# Antibody recognition of a bacterial S23 ribosomal protein

The antibody Fv considered here covers a patch of helices and adjoining loops on a bacterial S23 ribosomal protein. Alanines, leucines, prolines and tyrosines give the patch a nonpolar character, and charged side chains lie alongside them.

Target sequence: MEKRHQKLDVWRDAMTLVEVIYRLTAAFPSDEKFGLTAQLRRAAVSVPSNIAEGAARTSRTEYVRFLSIARGSLAEIDTQIEIARRLGYLPSDRDIDETVQKVFARLNALIKRLSSPPQES

Starting design: VH: QVQLQQSGPRLVRPSQTLSLTCAISGDSVTSSGRYWSWIRQSPSRGLEWLGRTGYFGRWKNDYAVSVKSRITVNPDTSRNQFTLQLNSVTPEDTALYYCAREGDGRTGLFGAFAYWGQGTLVTVSS VL: QSALTQPASVSGSPGQSITISCTGTSSDVGYGLFDSWYQQHPDKAPKVLLYEVSKRPSGVSSRFSGSKSGNTASLTISGLQAEDQADYHCSSVAIDSGAVFGGGTKLTVL

Antibody residues are marked HC (heavy chain) or LC (light chain) and numbered sequentially along each chain. All structures are predicted, and every statement about binding is computed from them rather than measured.

In the starting design, HC F110 in CDR-H3 lies against target A27, Y89, L90 and P91. CDR-H2 presents positive charges to target D31, while CDR-L1 covers target R23 and L24. Each variant is made from, and compared with, the best design so far, called the baseline.

1. HC F110E is predicted to be strongly unfavorable for binding. The phenyl ring spans target A27 and the Y89–P91 loop, whereas the glutamate variant has no reliable bound position. The likely cost is the exchange of a broad nonpolar contact for a charge that prefers water. The baseline is unchanged.

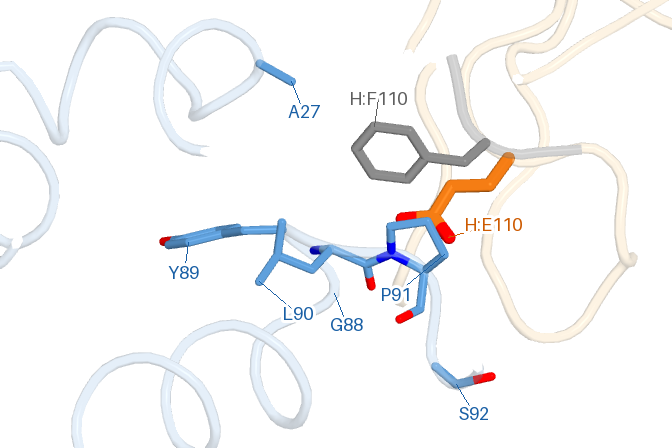
HC F110E overlaid on the baseline pose, with the old side chain gray, the new one orange and target A27 and G88–S92 blue. The close-ups each come from a single predicted structure, whose polar contacts are dashed; the text goes by what most predictions agree on, which may be fewer bonds.

2. LC Y31W/D96T is expected to bind far more loosely than the baseline and is dropped. LC Y31 rests against target Y22 and R23 and makes a backbone hydrogen bond to the latter, while LC D96 forms a salt bridge with target K33. The mutated complex is too uncertain to show what replaces these contacts, and neither mutation can be blamed alone.

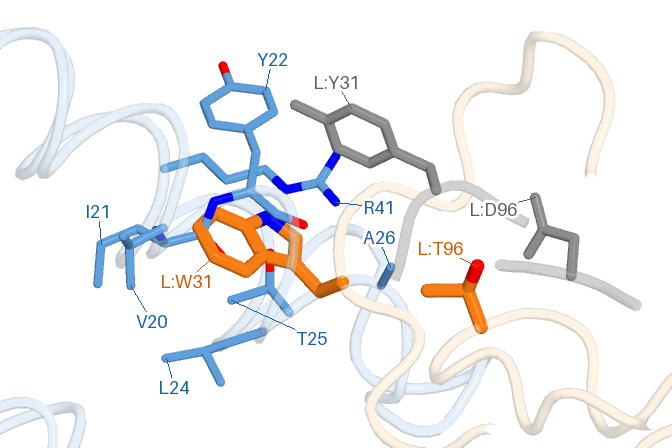
LC Y31W/D96T overlaid on the baseline pose, with target Y22, L24, A26 and R41.

3. In this binder, LC Y31R greatly reduces predicted binding, so the tyrosine stays. The mutation puts a positive side chain where the ring meets target R23, which already has LC K68 nearby. Charge repulsion is a reasonable inference, although no dependable complex is available to confirm it.

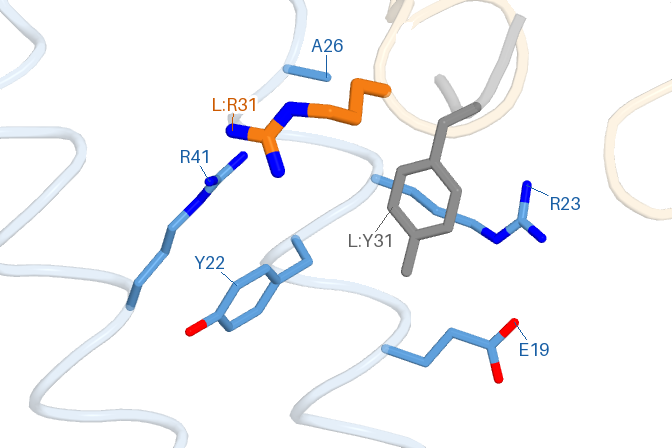
LC Y31R overlaid on the baseline pose, with target E19, Y22, R23, A26 and R41.

4. In the presence of HC R52H, modelled binding appears sharply diminished. The CDR-H2 arginine only grazes target P29, yet with histidine the antibody cannot be placed with confidence. So slight a contact does not explain the loss; the arginine may support the antibody's own loops. It is retained.

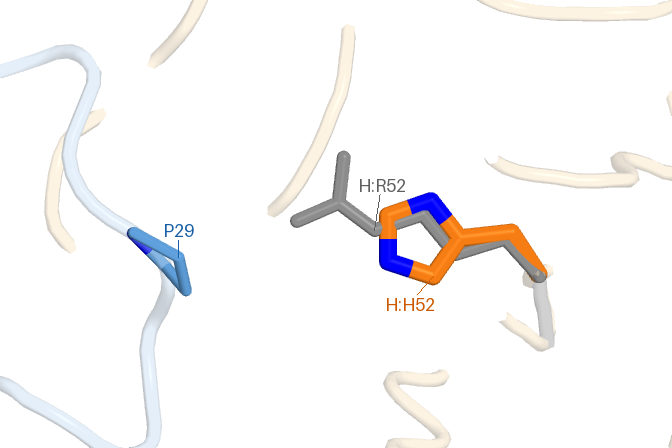
HC R52H overlaid on the baseline pose, with target P29.

5. For LC D96Q, predicted affinity declines steeply from the baseline, which stands. Glutamine can form hydrogen bonds but lacks the charge that pairs this CDR-L3 aspartate with target K33, and no well-defined complex emerges. The salt bridge may help to position the starting design.

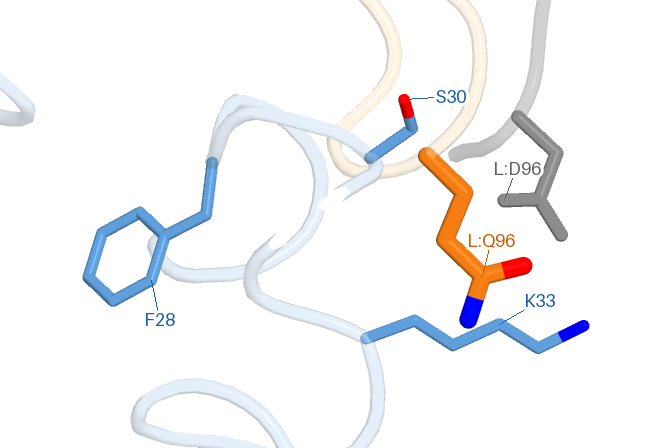
LC D96Q overlaid on the baseline pose, with target F28, S30 and K33.

6. HC Y35W outperforms the baseline in predicted binding and is carried forward. Tyrosine at this CDR-H1 position scarcely reaches target P29, whereas the larger indole rests against it. Proline rings pair well with aromatic faces, which probably accounts for the gain. Elsewhere, HC K60 gains contact with target P29 and LC V93 with target A26, while HC D104 and G105 release target G88 and HC F110 leaves target A27.

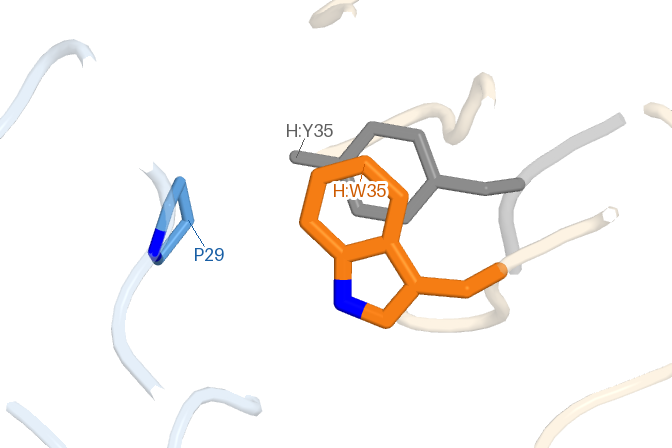
HC Y35W beside target P29.

7. HC V29I/F110Y is predicted to be neutral for binding and is not adopted. Neither valine nor isoleucine at HC 29 touches the target consistently. Tyrosine at HC 110 keeps the ring's contacts with target Y89, L90 and P91, suggesting that the site tolerates an added hydroxyl. LC V93 also picks up contact with target A27.

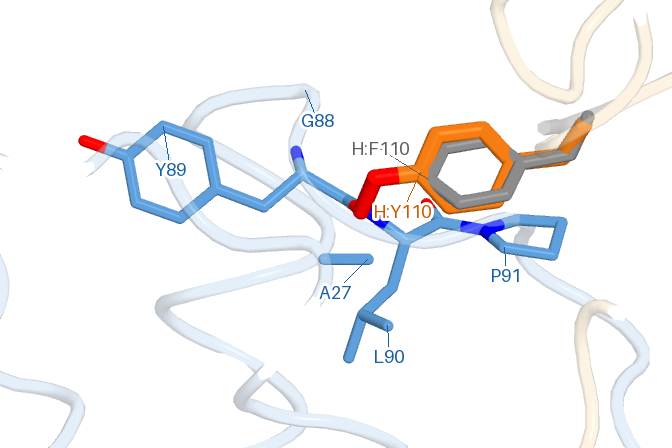
HC F110Y with target A27 and G88–P91.

8. HC R58K with LC Y31G is expected to bind more tightly, and the pair enters the baseline. Lysine preserves the salt bridge to target D31. Glycine gives up the ring's contact with target R23 but keeps the backbone hydrogen bond, so the ring seems dispensable. Meanwhile HC D104 and G105 recover target G88, and HC F110 recovers target A27. Better seating of CDR-H3 may explain the gain, but it cannot be assigned to either mutation.

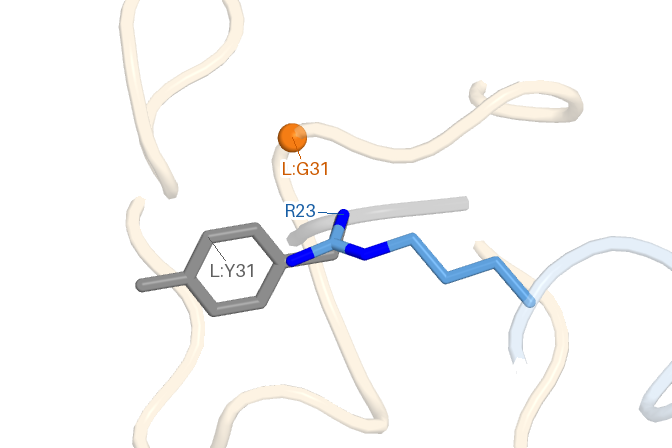
LC Y31G beside target R23, with the previous binder overlaid on the new pose.

9. In this binder, HC F110P with LC D96G reduces predicted binding and is set aside. Proline touches target A27 but not the Y89–P91 loop. The antibody shifts, separating HC D104 and G105 from target G88 and LC E52 from target P91. LC D96 has no persistent target contact in this baseline, and its replacement only brushes target S30. The missing aromatic ring is therefore the likelier cause, though the effects are not separated.

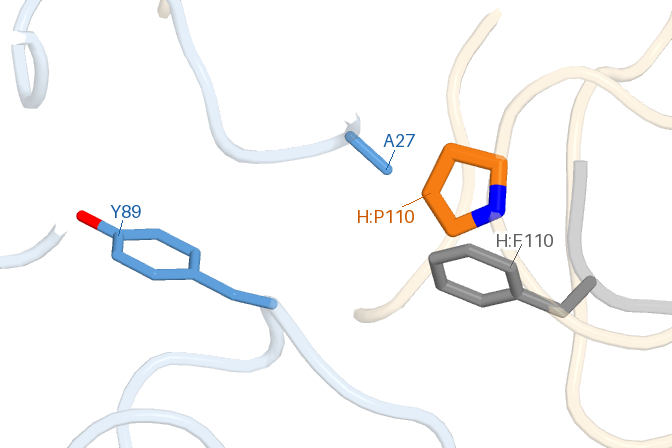
HC F110P with target A27 and Y89, the previous binder overlaid on the new pose.

10. In the presence of LC I95D, modelled binding appears essentially unaffected. This CDR-L3 position trades nonpolar contact with target A26 for a salt bridge with target R41, while the backbone hydrogen bond between LC S27 and target R23 disappears. Gains and losses plausibly cancel, and the baseline keeps isoleucine.

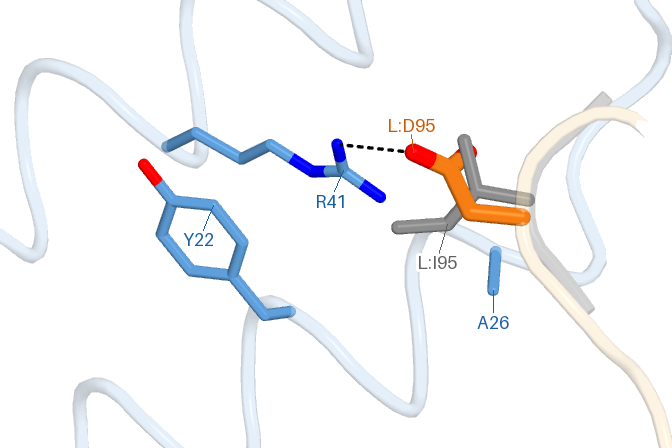
LC I95D with target Y22, A26 and R41.

11. For HC G105L, predicted affinity falls far below the baseline, so glycine remains. Leucine lies against target G88, L90 and P91, but the main-chain hydrogen bond to G88 is gone. HC D104, HC F110 and LC E52 also lose their respective contacts with target G88, A27 and P91. A bulky side chain apparently prevents the close approach of backbones that glycine allows.

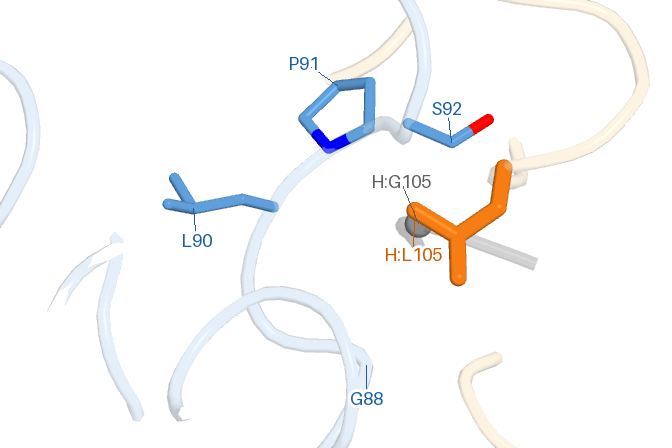
HC G105L with target G88, L90, P91 and S92.

12. HC F110T underperforms the baseline by a wide margin in predicted binding and is discarded. Threonine loses the target Y89–P91 loop and hardly reaches target A27. The antibody moves, bringing HC F56 against target G88 but breaking the contacts of HC D104 and G105 with that residue and of LC E52 with target P91. This single mutation suggests that the ring also holds neighboring contacts in register.

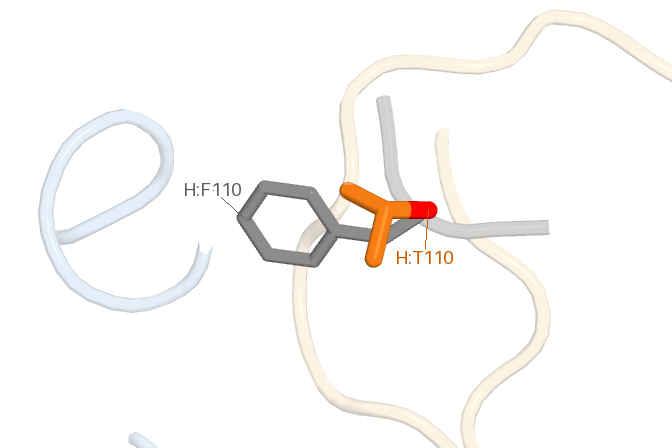
HC F110T, with the previous binder overlaid on the new pose and no target residue drawn.

13. HC K60R with LC F34R is predicted to be highly unfavorable for binding and is not kept. HC K60 lies against target P29, pairs with target D31 and E32, and hydrogen-bonds to target Y89. LC F34 covers target L24, A27 and P91. Placing a charge on that nonpolar patch seems more disruptive than exchanging one cation for another, but the variant gives no trustworthy complex and either mutation could contribute.

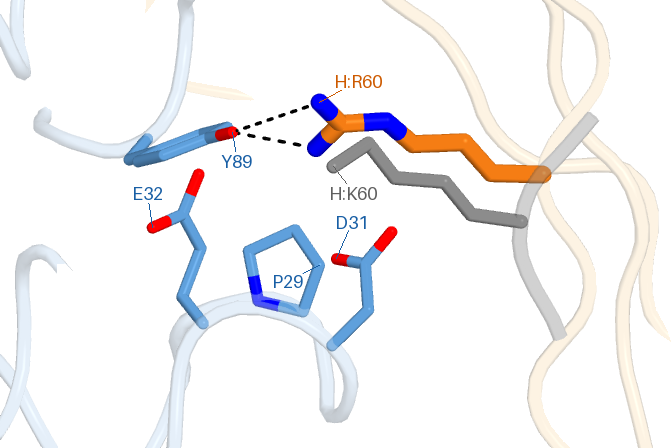
HC K60R with target P29, D31, E32 and Y89.

14. HC K60T/D104T is probably indistinguishable from the baseline in computed affinity, and the baseline stands. HC T60 still touches target P29 and D31 but lacks the lysine's salt bridges and hydrogen bond. HC T104 draws back from target G88, and HC R106 gains a hydrogen bond to the backbone of target R86. Either the lysine's polar contacts are worth little, or the change in CDR-H3 offsets their loss.

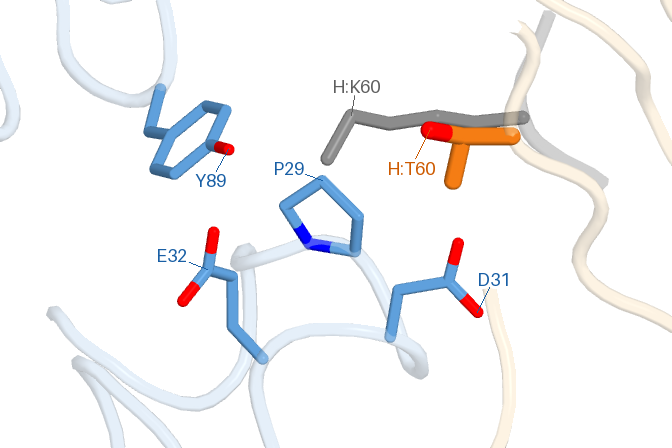
HC K60T with target P29, D31, E32 and Y89.

15. In this binder, HC D104S boosts predicted binding and joins the baseline. Serine makes less contact with target G88 than aspartate does, so the benefit is probably indirect. HC F56 now meets target G88, HC K60 leans on target Y89, and HC R106 hydrogen-bonds to the backbone of target R86. That bond also appears in the variant with threonine here, suggesting that a small, uncharged residue lets the loop settle.

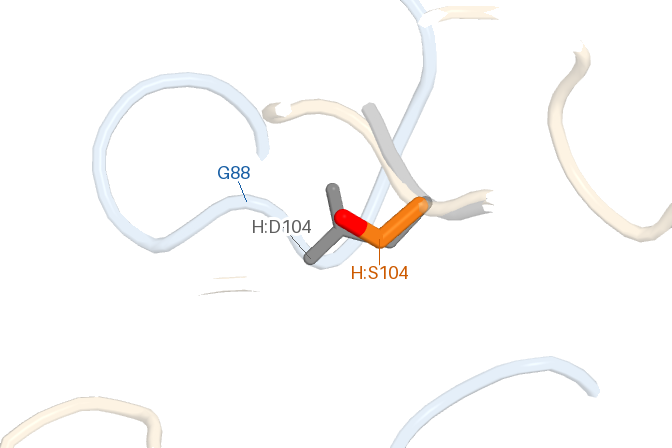
HC D104S beside target G88.

16. In the presence of HC S104K/F110V, modelled binding appears greatly diminished, and neither mutation is retained. Lysine finds no lasting partner, and valine keeps only target P91 among the ring's contacts. The hydrogen bonds from HC G105 to target G88 and from HC N61 to target S30 are lost, and a salt bridge between HC K60 and target E32 does not compensate. The result fits a need for an aromatic ring at HC 110, although HC K104 may add to the damage.

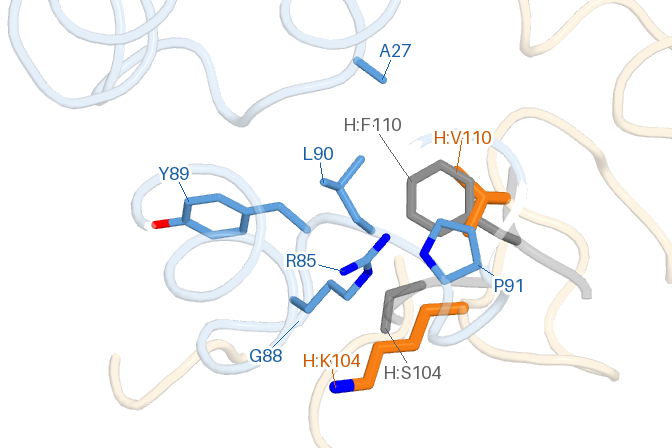
HC S104K/F110V with target A27, R85 and G88–P91.

17. For LC F34M, predicted affinity shows no clear departure from the baseline, which keeps phenylalanine. Methionine retains target L24 and exchanges target A27 and P91 for R23, while HC F110 extends to target L24. Polar contacts also rearrange: HC K58 loses target D31 and HC N61 loses target S30, as HC K60 gains target E32 and HC S104 bonds to the backbone of target G88. A flexible nonpolar side chain appears to serve about as well as the ring.

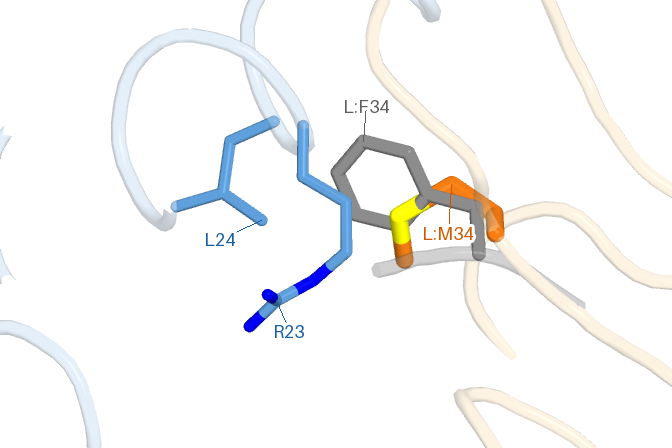
LC F34M with target R23 and L24, the previous binder overlaid on the new pose.

The best design overall is variant 15, which carries HC Y35W/R58K/D104S and LC Y31G. It is predicted to bind far better than the starting design, and its interface is modelled with confidence.

Final design: VH: QVQLQQSGPRLVRPSQTLSLTCAISGDSVTSSGRWWSWIRQSPSRGLEWLGRTGYFGKWKNDYAVSVKSRITVNPDTSRNQFTLQLNSVTPEDTALYYCAREGSGRTGLFGAFAYWGQGTLVTVSS VL: QSALTQPASVSGSPGQSITISCTGTSSDVGGGLFDSWYQQHPDKAPKVLLYEVSKRPSGVSSRFSGSKSGNTASLTISGLQAEDQADYHCSSVAIDSGAVFGGGTKLTVL

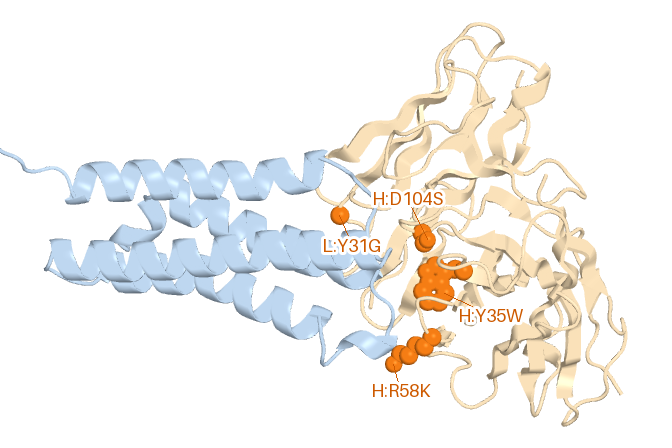
The final complex, with the target pale blue, the binder pale orange and the side chains that differ from the start as orange spheres.

For this target, the predictions favor an aromatic ring at HC 110 against the target Y89–P91 loop, tryptophan at HC 35 against target P29, and a sizeable nonpolar residue at LC 34 over target L24. In CDR-H3 they favor serine at HC 104 and glycine at HC 105, an arrangement that accompanies hydrogen bonding to the target backbone from R86 to G88.

The surrounding positions allow more choice. Lysines at HC 58 and 60 complement target D31, although variants lacking either salt bridge can hold their predicted affinity. LC 31 can be as small as glycine, and LC 95 accepts isoleucine or aspartate. The predictions argue against a charged or small nonaromatic residue at HC 110, bulk at HC 105, arginine at LC 31 and the pairing of arginines at HC 60 and LC 34. They also advise care in replacing HC R52 or LC D96, since a single mutation at either sharply weakens the predicted binding of the starting design.